Reading a minibinder's interface with heme oxygenase, mutation by mutation

Target, a heme oxygenase from Roseobacteraceae: MSMMEIAVKENLRFRHALRKAVQADHDATERVFARFDQEGTRHLSWFLAAQRAGLWALYESCGNRDRLLCGPALIDLIERLDFDLAIEDVRPRSLEPDCVLDCLAVDYLVLGSRLGTEAIRRKHFAEVPREQIPTYFLAGSDGRLWKKHCDALDGIAPGSSRARRIFEDTRKGFALFERAAAAQDSPG

Starting binder: MKTPYEQLLEIFEEFREDLKKGDPDEVYEKYMEELKKIKDYYPEDYIDYLIGKIKKEYEKELKKR

Predicted structure:
């Protein structure tokens, strides 16, 4: 079902319609990363490399980076991943994005992913000494940024051309993360 | 290029090079003392992870003797 059909049928604000419309994309991405979650830390380097490649691809895809609410947080996450990967002697395979994404789609993916990362930290690192926790998992989270993002989404009319663009670009963003993970599975 | 994180990575590379050439105990103590002196100028998360990796590399080197 399209995002527009969901918004009209259920009389939803754009933010809620977007979440429902991309649920399948979110679940598919989560399944890709669930293998790391299921097998514990033996795939930690793969996970960090996939996250770095995905976040960088989102950053590179954003047509107007100055408008990103997540901008400083995204740079911080990438820097943490670069440090972690360098310490582990892992070089992630890069993705070259071929599209331009609306900044609200990038904000959605980056800020929305923070809850999943916290869940992973709590599951796998709760009783691990800090010296053994990659810095990526210790990055701060600012709940006010998520609120600001939700407020910005609430200002988008569900039937607007921008709503359609954000929906399409959010799906492209999830697809970039799946491609980033797949790239790290390659031999070379 | 001159970020605090790049500075810590340079320290780690120096440690690895010195560990190849020197007495493991002396190299380990040198770098642990250096990190102690500078830790307050860098994010704690980064210092902690670097210390953890230095310890692992030192332990590996001791097993080789």
């Amino acid at each position: 079902m399209s995002m527009m059909e969901i918004a009209v049928k259920e009389n939803l604000r754009f933010r809620h319609a977007l979440r429902k419309a991309v649920q399948a994309d979110h679940d598919a991405t989560e399944r890709v990363f669930a293998r790391f979650d299921q097998e514990g830390t033996r795939h930690l380097s793969w996970f960090l490399a996939a996250q770095r490649a995905g976040l960088w691809a989102l950053y590179e895809s954003c047509g107007n980076r100055d408008r990103l609410l997540c901008g400083p947080a995204l740079i911080d996450l990438i820097e943490r991943l670069d440090f972690d990967l360098a310490i582990e002697d892992v070089r992630p395979r890069s993705l070259e994005p071929d599209c331009v994404l609306d900044c609200l789609a990038v904000d959605y993916l980056v800020l929305g992913s923070r809850l999943g990362t916290e869940a992973i930290r709590r599951k796998h690192f709760a009783e691990v000494p800090r010296e053994q926790i990659p810095t990526y998992f210790l990055a701060g989270s600012d709940g006010r940024l998520w609120k600001k993002h939700c407020d910005a989404l609430d200002g988008i009319a569900p039937g607007s051309s921008r709503a359609r663009r954000i929906f399409e670009d959010t799906r492209k963003g999830f697809a970039l993360f799946e491609r980033a993970a797949a790239a790290q599975d390659s031999p070379g | 290029m001159k970020t605090p994180y790049e500075q810590l990575l340079e320290i780690f590379e120096e440690f690895r090079e010195d560990l190849k050439k020197g007495d493991p105990d002396e190299v380990y103590e040198k770098y642990m003392e250096e990190l102690k002196k500078i830790k307050d100028y860098y994010p704690e998360d980064y210092i902690d992870y670097l210390i953890g990796k230095i310890k692992k590399e030192y332990e590996k080197e001791l097993k080789k003797r």

The site is mostly helical. It has a hydrophobic patch (target F83, A86 and I87), acidic residues (E79, D84, E88, D89 and E131), two arginines (R80 and R130) and the stretch from Q132 to L138. The binder meets it with helices 1 and 3. The binder has 65 residues, so any higher residue number belongs to the target.

All structures and binding effects here are computed, not measured in a lab. Each step mutates the incumbent, meaning the best design so far, and is judged against it.

1. K55R is predicted to be inconsequential for binding. Binder K55, on helix 3, forms a salt bridge with target E131, and arginine makes the same bridge. Either positive side chain appears to serve, and the incumbent keeps its lysine.

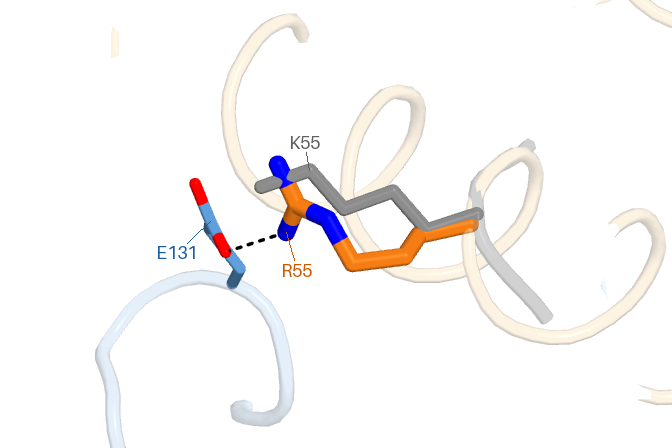
K55R with target E131; close-ups show the old side chain in gray, the new one in orange and target residues in blue. In every panel, a dashed line is a polar contact in that particular model; a bond that most other predictions lack is treated as absent in the text.

2. With D45S+K53E, the predicted interaction suffers badly, and the variant has no reliable placement. In the incumbent, D45 on helix 3 bridges target R80 and R130 and rests against T135 and L138, while K53 lies on I87 and pairs with E88. Serine drops one charge and glutamate reverses the other, so either could be responsible.

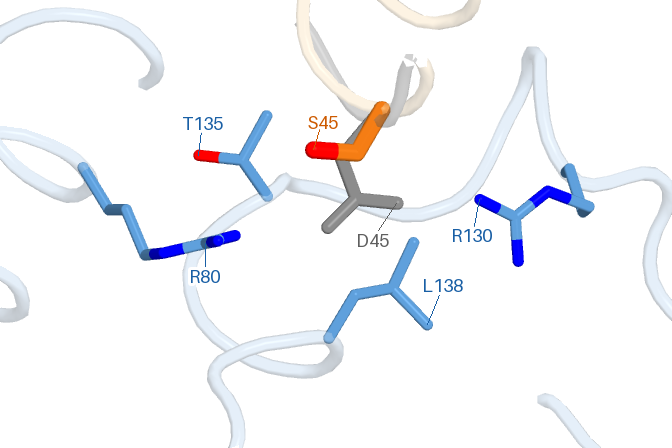
D45S with target R80, R130, T135 and L138, the variant laid onto the earlier design's pose.

3. Y46S+Y58T seems to favor complex formation in the model, and becomes the incumbent. Both positions are on helix 3. Y46 contacts target R80, F83 and T135, whereas serine keeps only F83. Position 58 has no stable target contact before or after. Perhaps the bulky ring at 46 crowds the interface, but neither mutation is tested alone.

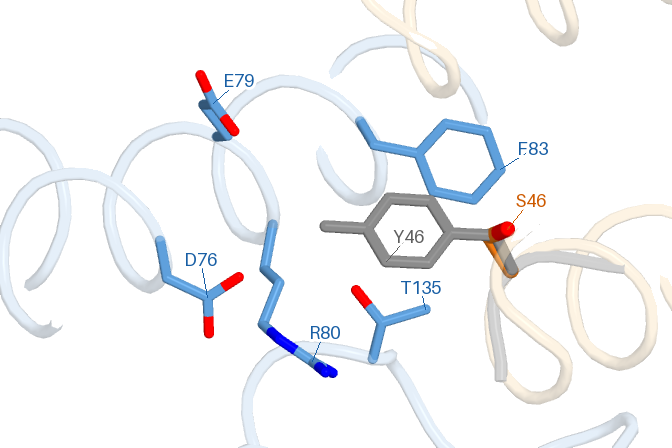
Y46S with target D76, E79, R80, F83 and T135.

4. K53E by itself appears strongly unfavorable to predicted binding. No dependable pose remains. Lysine can lay its hydrocarbon stem on target I87 and offer its charge to E88, whereas glutamate would put acid beside acid. This reversal could account for step 2 without any contribution from D45S.

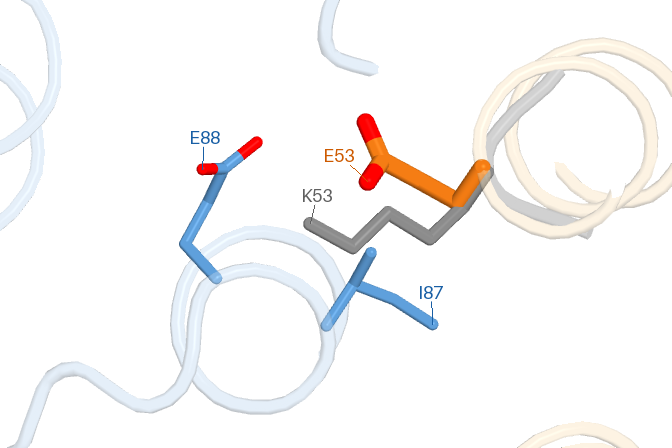
K53E with target I87 and E88.

5. L9V+S46T likely binds far worse than the incumbent, by prediction. L9 on helix 1 covers target F83, A86 and I87, and the shorter valine no longer reaches I87. Threonine at 46 still touches F83, while binder Y49 loses its contact with D84. Thinner coverage of the patch is a plausible cause, though the extra methyl at 46 may also matter.

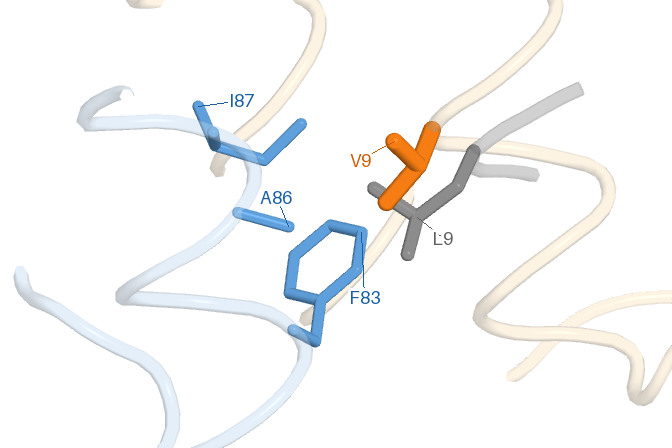
L9V with target F83, A86 and I87.

6. D45R+I51T is predicted to be very harmful to binding. The model cannot dock it with confidence. In this incumbent, D45 pairs with target R80, and I51 on helix 3 leans on E131. Arginine at 45 would bring positive charge toward both R80 and R130, which suggests repulsion, but threonine also shrinks the nonpolar surface at 51.

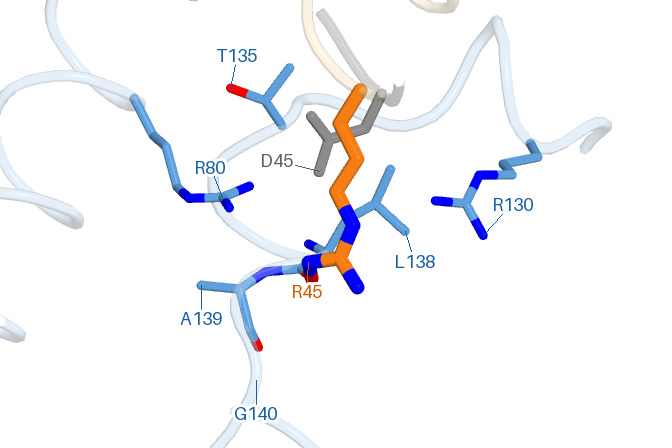
D45R with target R80, R130, T135, L138, A139 and G140.

7. For Y5W+R16Y, the modelled interaction suffers severely. Both mutations are on helix 1, where Y5 lies against target E79 and F83 and R16 bridges D89. Tryptophan adds bulk, and tyrosine cannot form a salt bridge. With no trustworthy pose to inspect, the two effects cannot be separated.

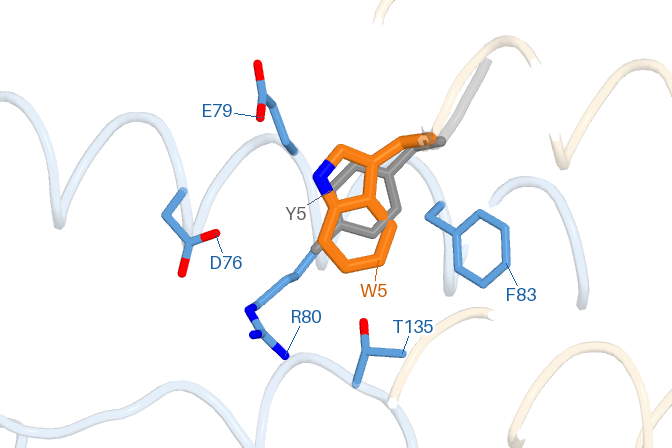
Y5W with target D76, E79, R80, F83 and T135.

8. L50Q+K53R seems to strongly disfavor the predicted complex. Again the placement is uncertain. L50 on helix 3 only grazes target F83 and I87, but glutamine would put a polar group beside that greasy patch. Arginine preserves the charge that K53 offers E88, so the trouble may lie in its shape, in the loss of leucine, or in both.

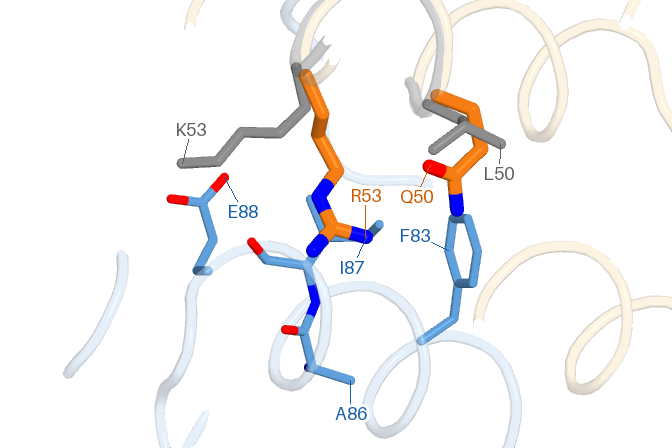
L50Q+K53R with target F83, A86, I87 and E88, the variant laid onto the earlier design's pose.

9. F12I appears unfavorable to binding in the model. Either side chain at this helix 1 position contacts target I87. With isoleucine, however, binder R16 trades its salt bridge to D89 for a hydrogen bond to the I87 backbone. The ring may cover I87 better or hold this end of the interface in a better position.

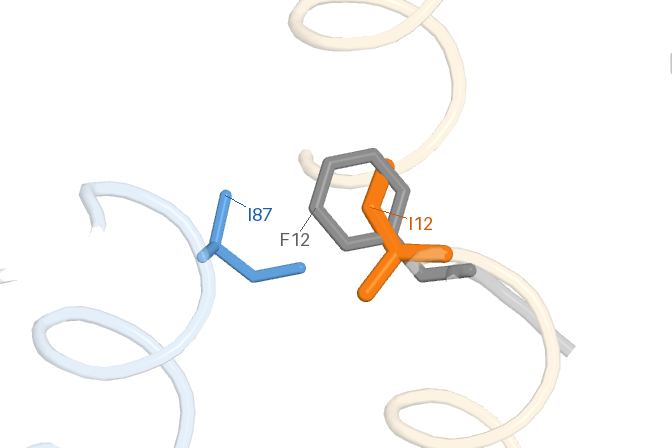
F12I with target I87.

10. D45R+L50A is expected to bind far worse than the incumbent. It finds no convincing pose. Arginine again replaces the acid paired with target R80, and alanine withdraws most of the side chain near F83 and I87. Two poor results with different partners cast suspicion on D45R without isolating it.

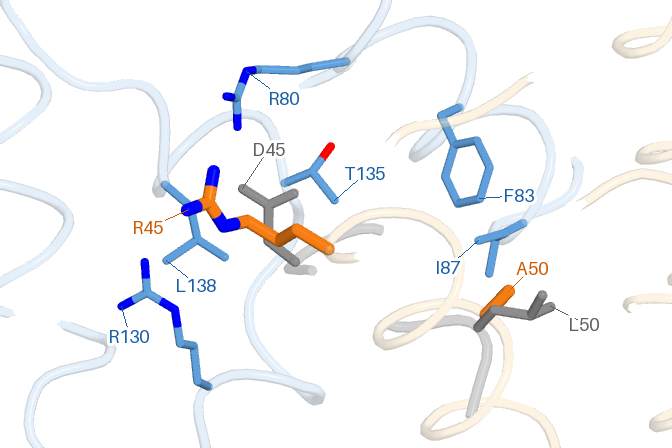
D45R+L50A with target R80, F83, I87, R130, T135 and L138.

11. D48E+K55R is computed to be harmful to binding. D48 on helix 3 bridges target R130 and nestles against both R130 and E131. Glutamate retains the bridge and the E131 contact but loses the packing against R130, while R55 still pairs with E131. Since K55R was neutral in an earlier background, the longer acid is the likelier cause.

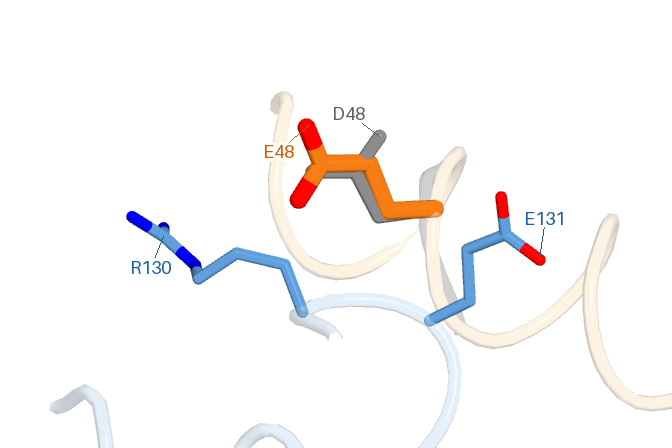
D48E with target R130 and E131.

12. With E13K, the predicted interaction benefits greatly, and this becomes the incumbent. Neither residue at this helix 1 position holds a steady contact with the target, so contacts do not explain the gain. One possibility is longer-range electrostatics, as a more positive helix might suit the acidic residues around target E88 and D89.

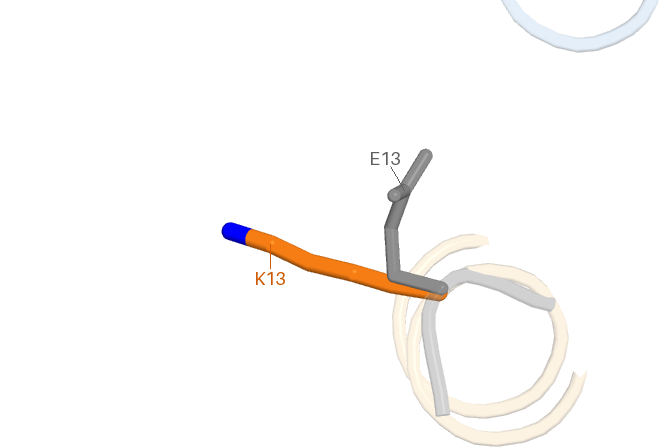
E13K, with no target residue close enough to be drawn.

13. Y5I+L8Q seems to strongly disfavor complex formation in the model. Y5 now reaches target E79, R80 and F83, but isoleucine keeps only F83. At position 8, also on helix 1, polar glutamine replaces leucine against F83. Binder D48 and Y49 lose packing against R130 and D84, respectively, and a like-charge approach between binder E57 and target D89 disappears. Poorer hydrophobic cover for F83 may be the cost, though neither mutation is isolated.

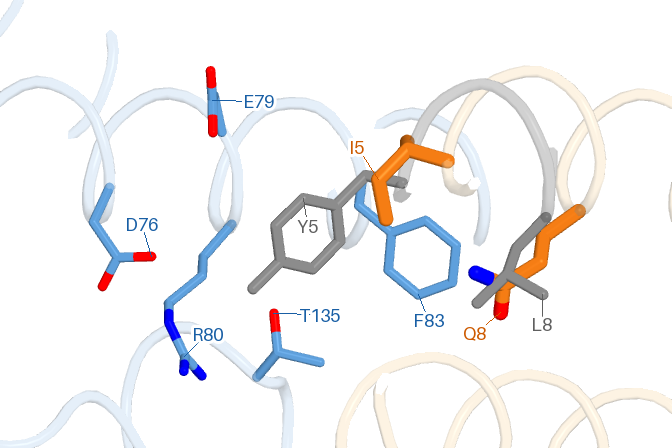
Y5I+L8Q with target D76, E79, R80, F83 and T135.

14. D48L+Y49W appears highly unfavorable to predicted binding. Y49 on helix 3 sits among target F83, D84, I87, Q132, I133 and P134 and hydrogen-bonds to E88. Tryptophan keeps that packing and extends it to E88 and T135, but loses the hydrogen bond. Leucine at 48 stays against R130 and E131 without the salt bridge. Broader contact apparently does not make up for the lost polar pairings.

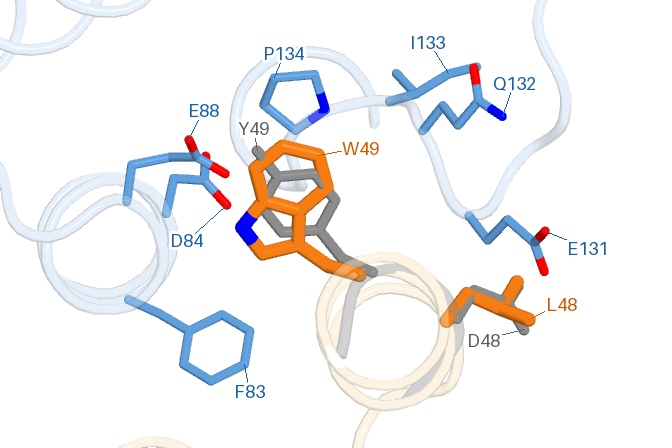
D48L+Y49W with target F83, D84, E88, E131, Q132, I133 and P134.

15. L50F+K53V likely falls far below the incumbent in predicted binding. Its position on the target is unresolved. Valine cannot replace the lysine's bridge to target E88, and phenylalanine may crowd the space beside F83 and I87. Either could contribute.

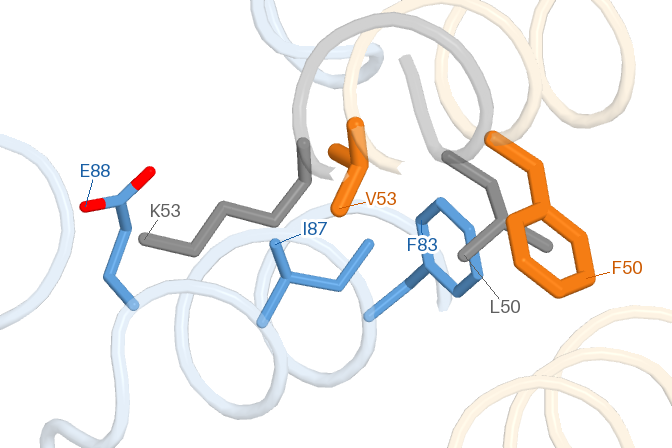
L50F+K53V with target F83, I87 and E88.

16. Y49R is predicted to be very harmful to binding. Arginine gains a salt bridge with target E88 and a contact with T135, and keeps F83 and I87, but leaves D84, Q132, I133 and P134. Elsewhere, binder L8 loses F83, L9 loses I87 and D48 loses its packing against R130, while R16 gains a hydrogen bond to the I87 backbone. The tyrosine ring probably seats the whole interface in a way that a flexible, charged chain cannot.

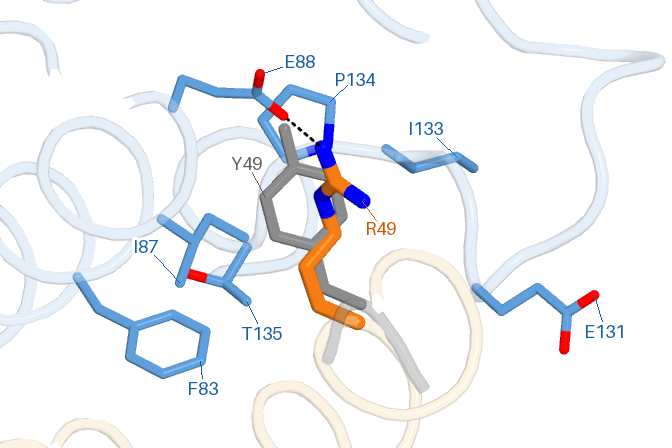
Y49R with target F83, I87, E88, E131, I133, P134 and T135.

17. With Y5K+Y41G, the modelled interaction benefits, and the pair is kept. Lysine retains target F83 but gives up E79 and R80. Position 41, in a binder loop, has no lasting target contact either way. D48 loses its packing against R130, and binder E57 no longer sits close to the like-charged D89. Those same contact changes occur in step 13, so they do not explain the gain. Lysine's charge near E79 or glycine's flexibility might help, and L8 is intact this time.

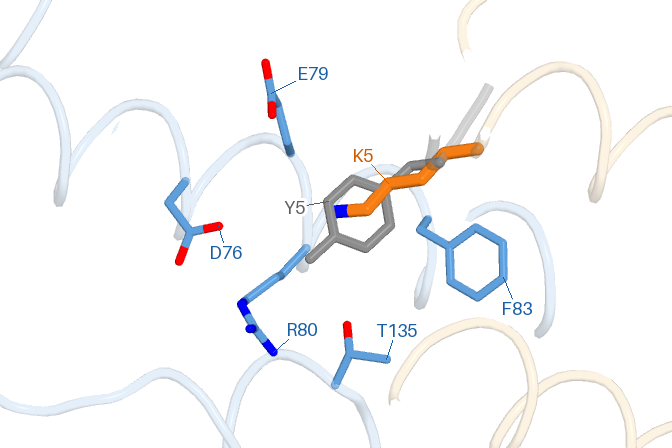
Y5K with target D76, E79, R80, F83 and T135.

The best design carries Y5K+E13K+Y41G+Y46S+Y58T. Its predicted interface is confident, and its predicted binding is far better than that of the starting binder.

Final binder: MKTPKEQLLEIFKEFREDLKKGDPDEVYEKYMEELKKIKDGYPEDSIDYLIGKIKKETEKELKKR

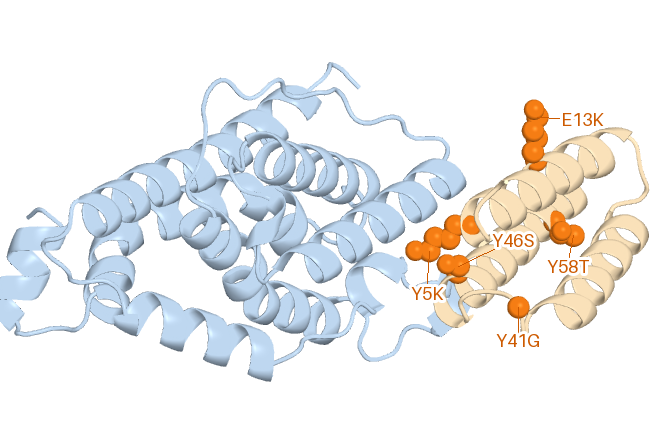
The final complex, with the target in pale blue, the binder in pale orange and side chains that differ from the start as orange spheres.

For this target, the predictions favor hydrophobic cover over F83, A86 and I87 from binder L8, L9 and F12, with L50 left in place nearby. They favor tyrosine at 49, whose ring spans the two parts of the site and whose hydroxyl can bond to E88. Around that core, they favor matched charges: aspartates at 45 and 48 for target R80 and R130, lysine at 53 for E88, and lysine or arginine at 55 for E131. Lysine at 13 helps without a steady contact, while serine at 46 and lysine at 5 are supported only together with their partner mutations.

The clearest things to avoid, going by single mutations, are glutamate at 53, arginine at 49 and isoleucine at 12. Paired mutations also argue against removing the acids at 45 and 48, lengthening the one at 48, shortening L9 or making L8 polar.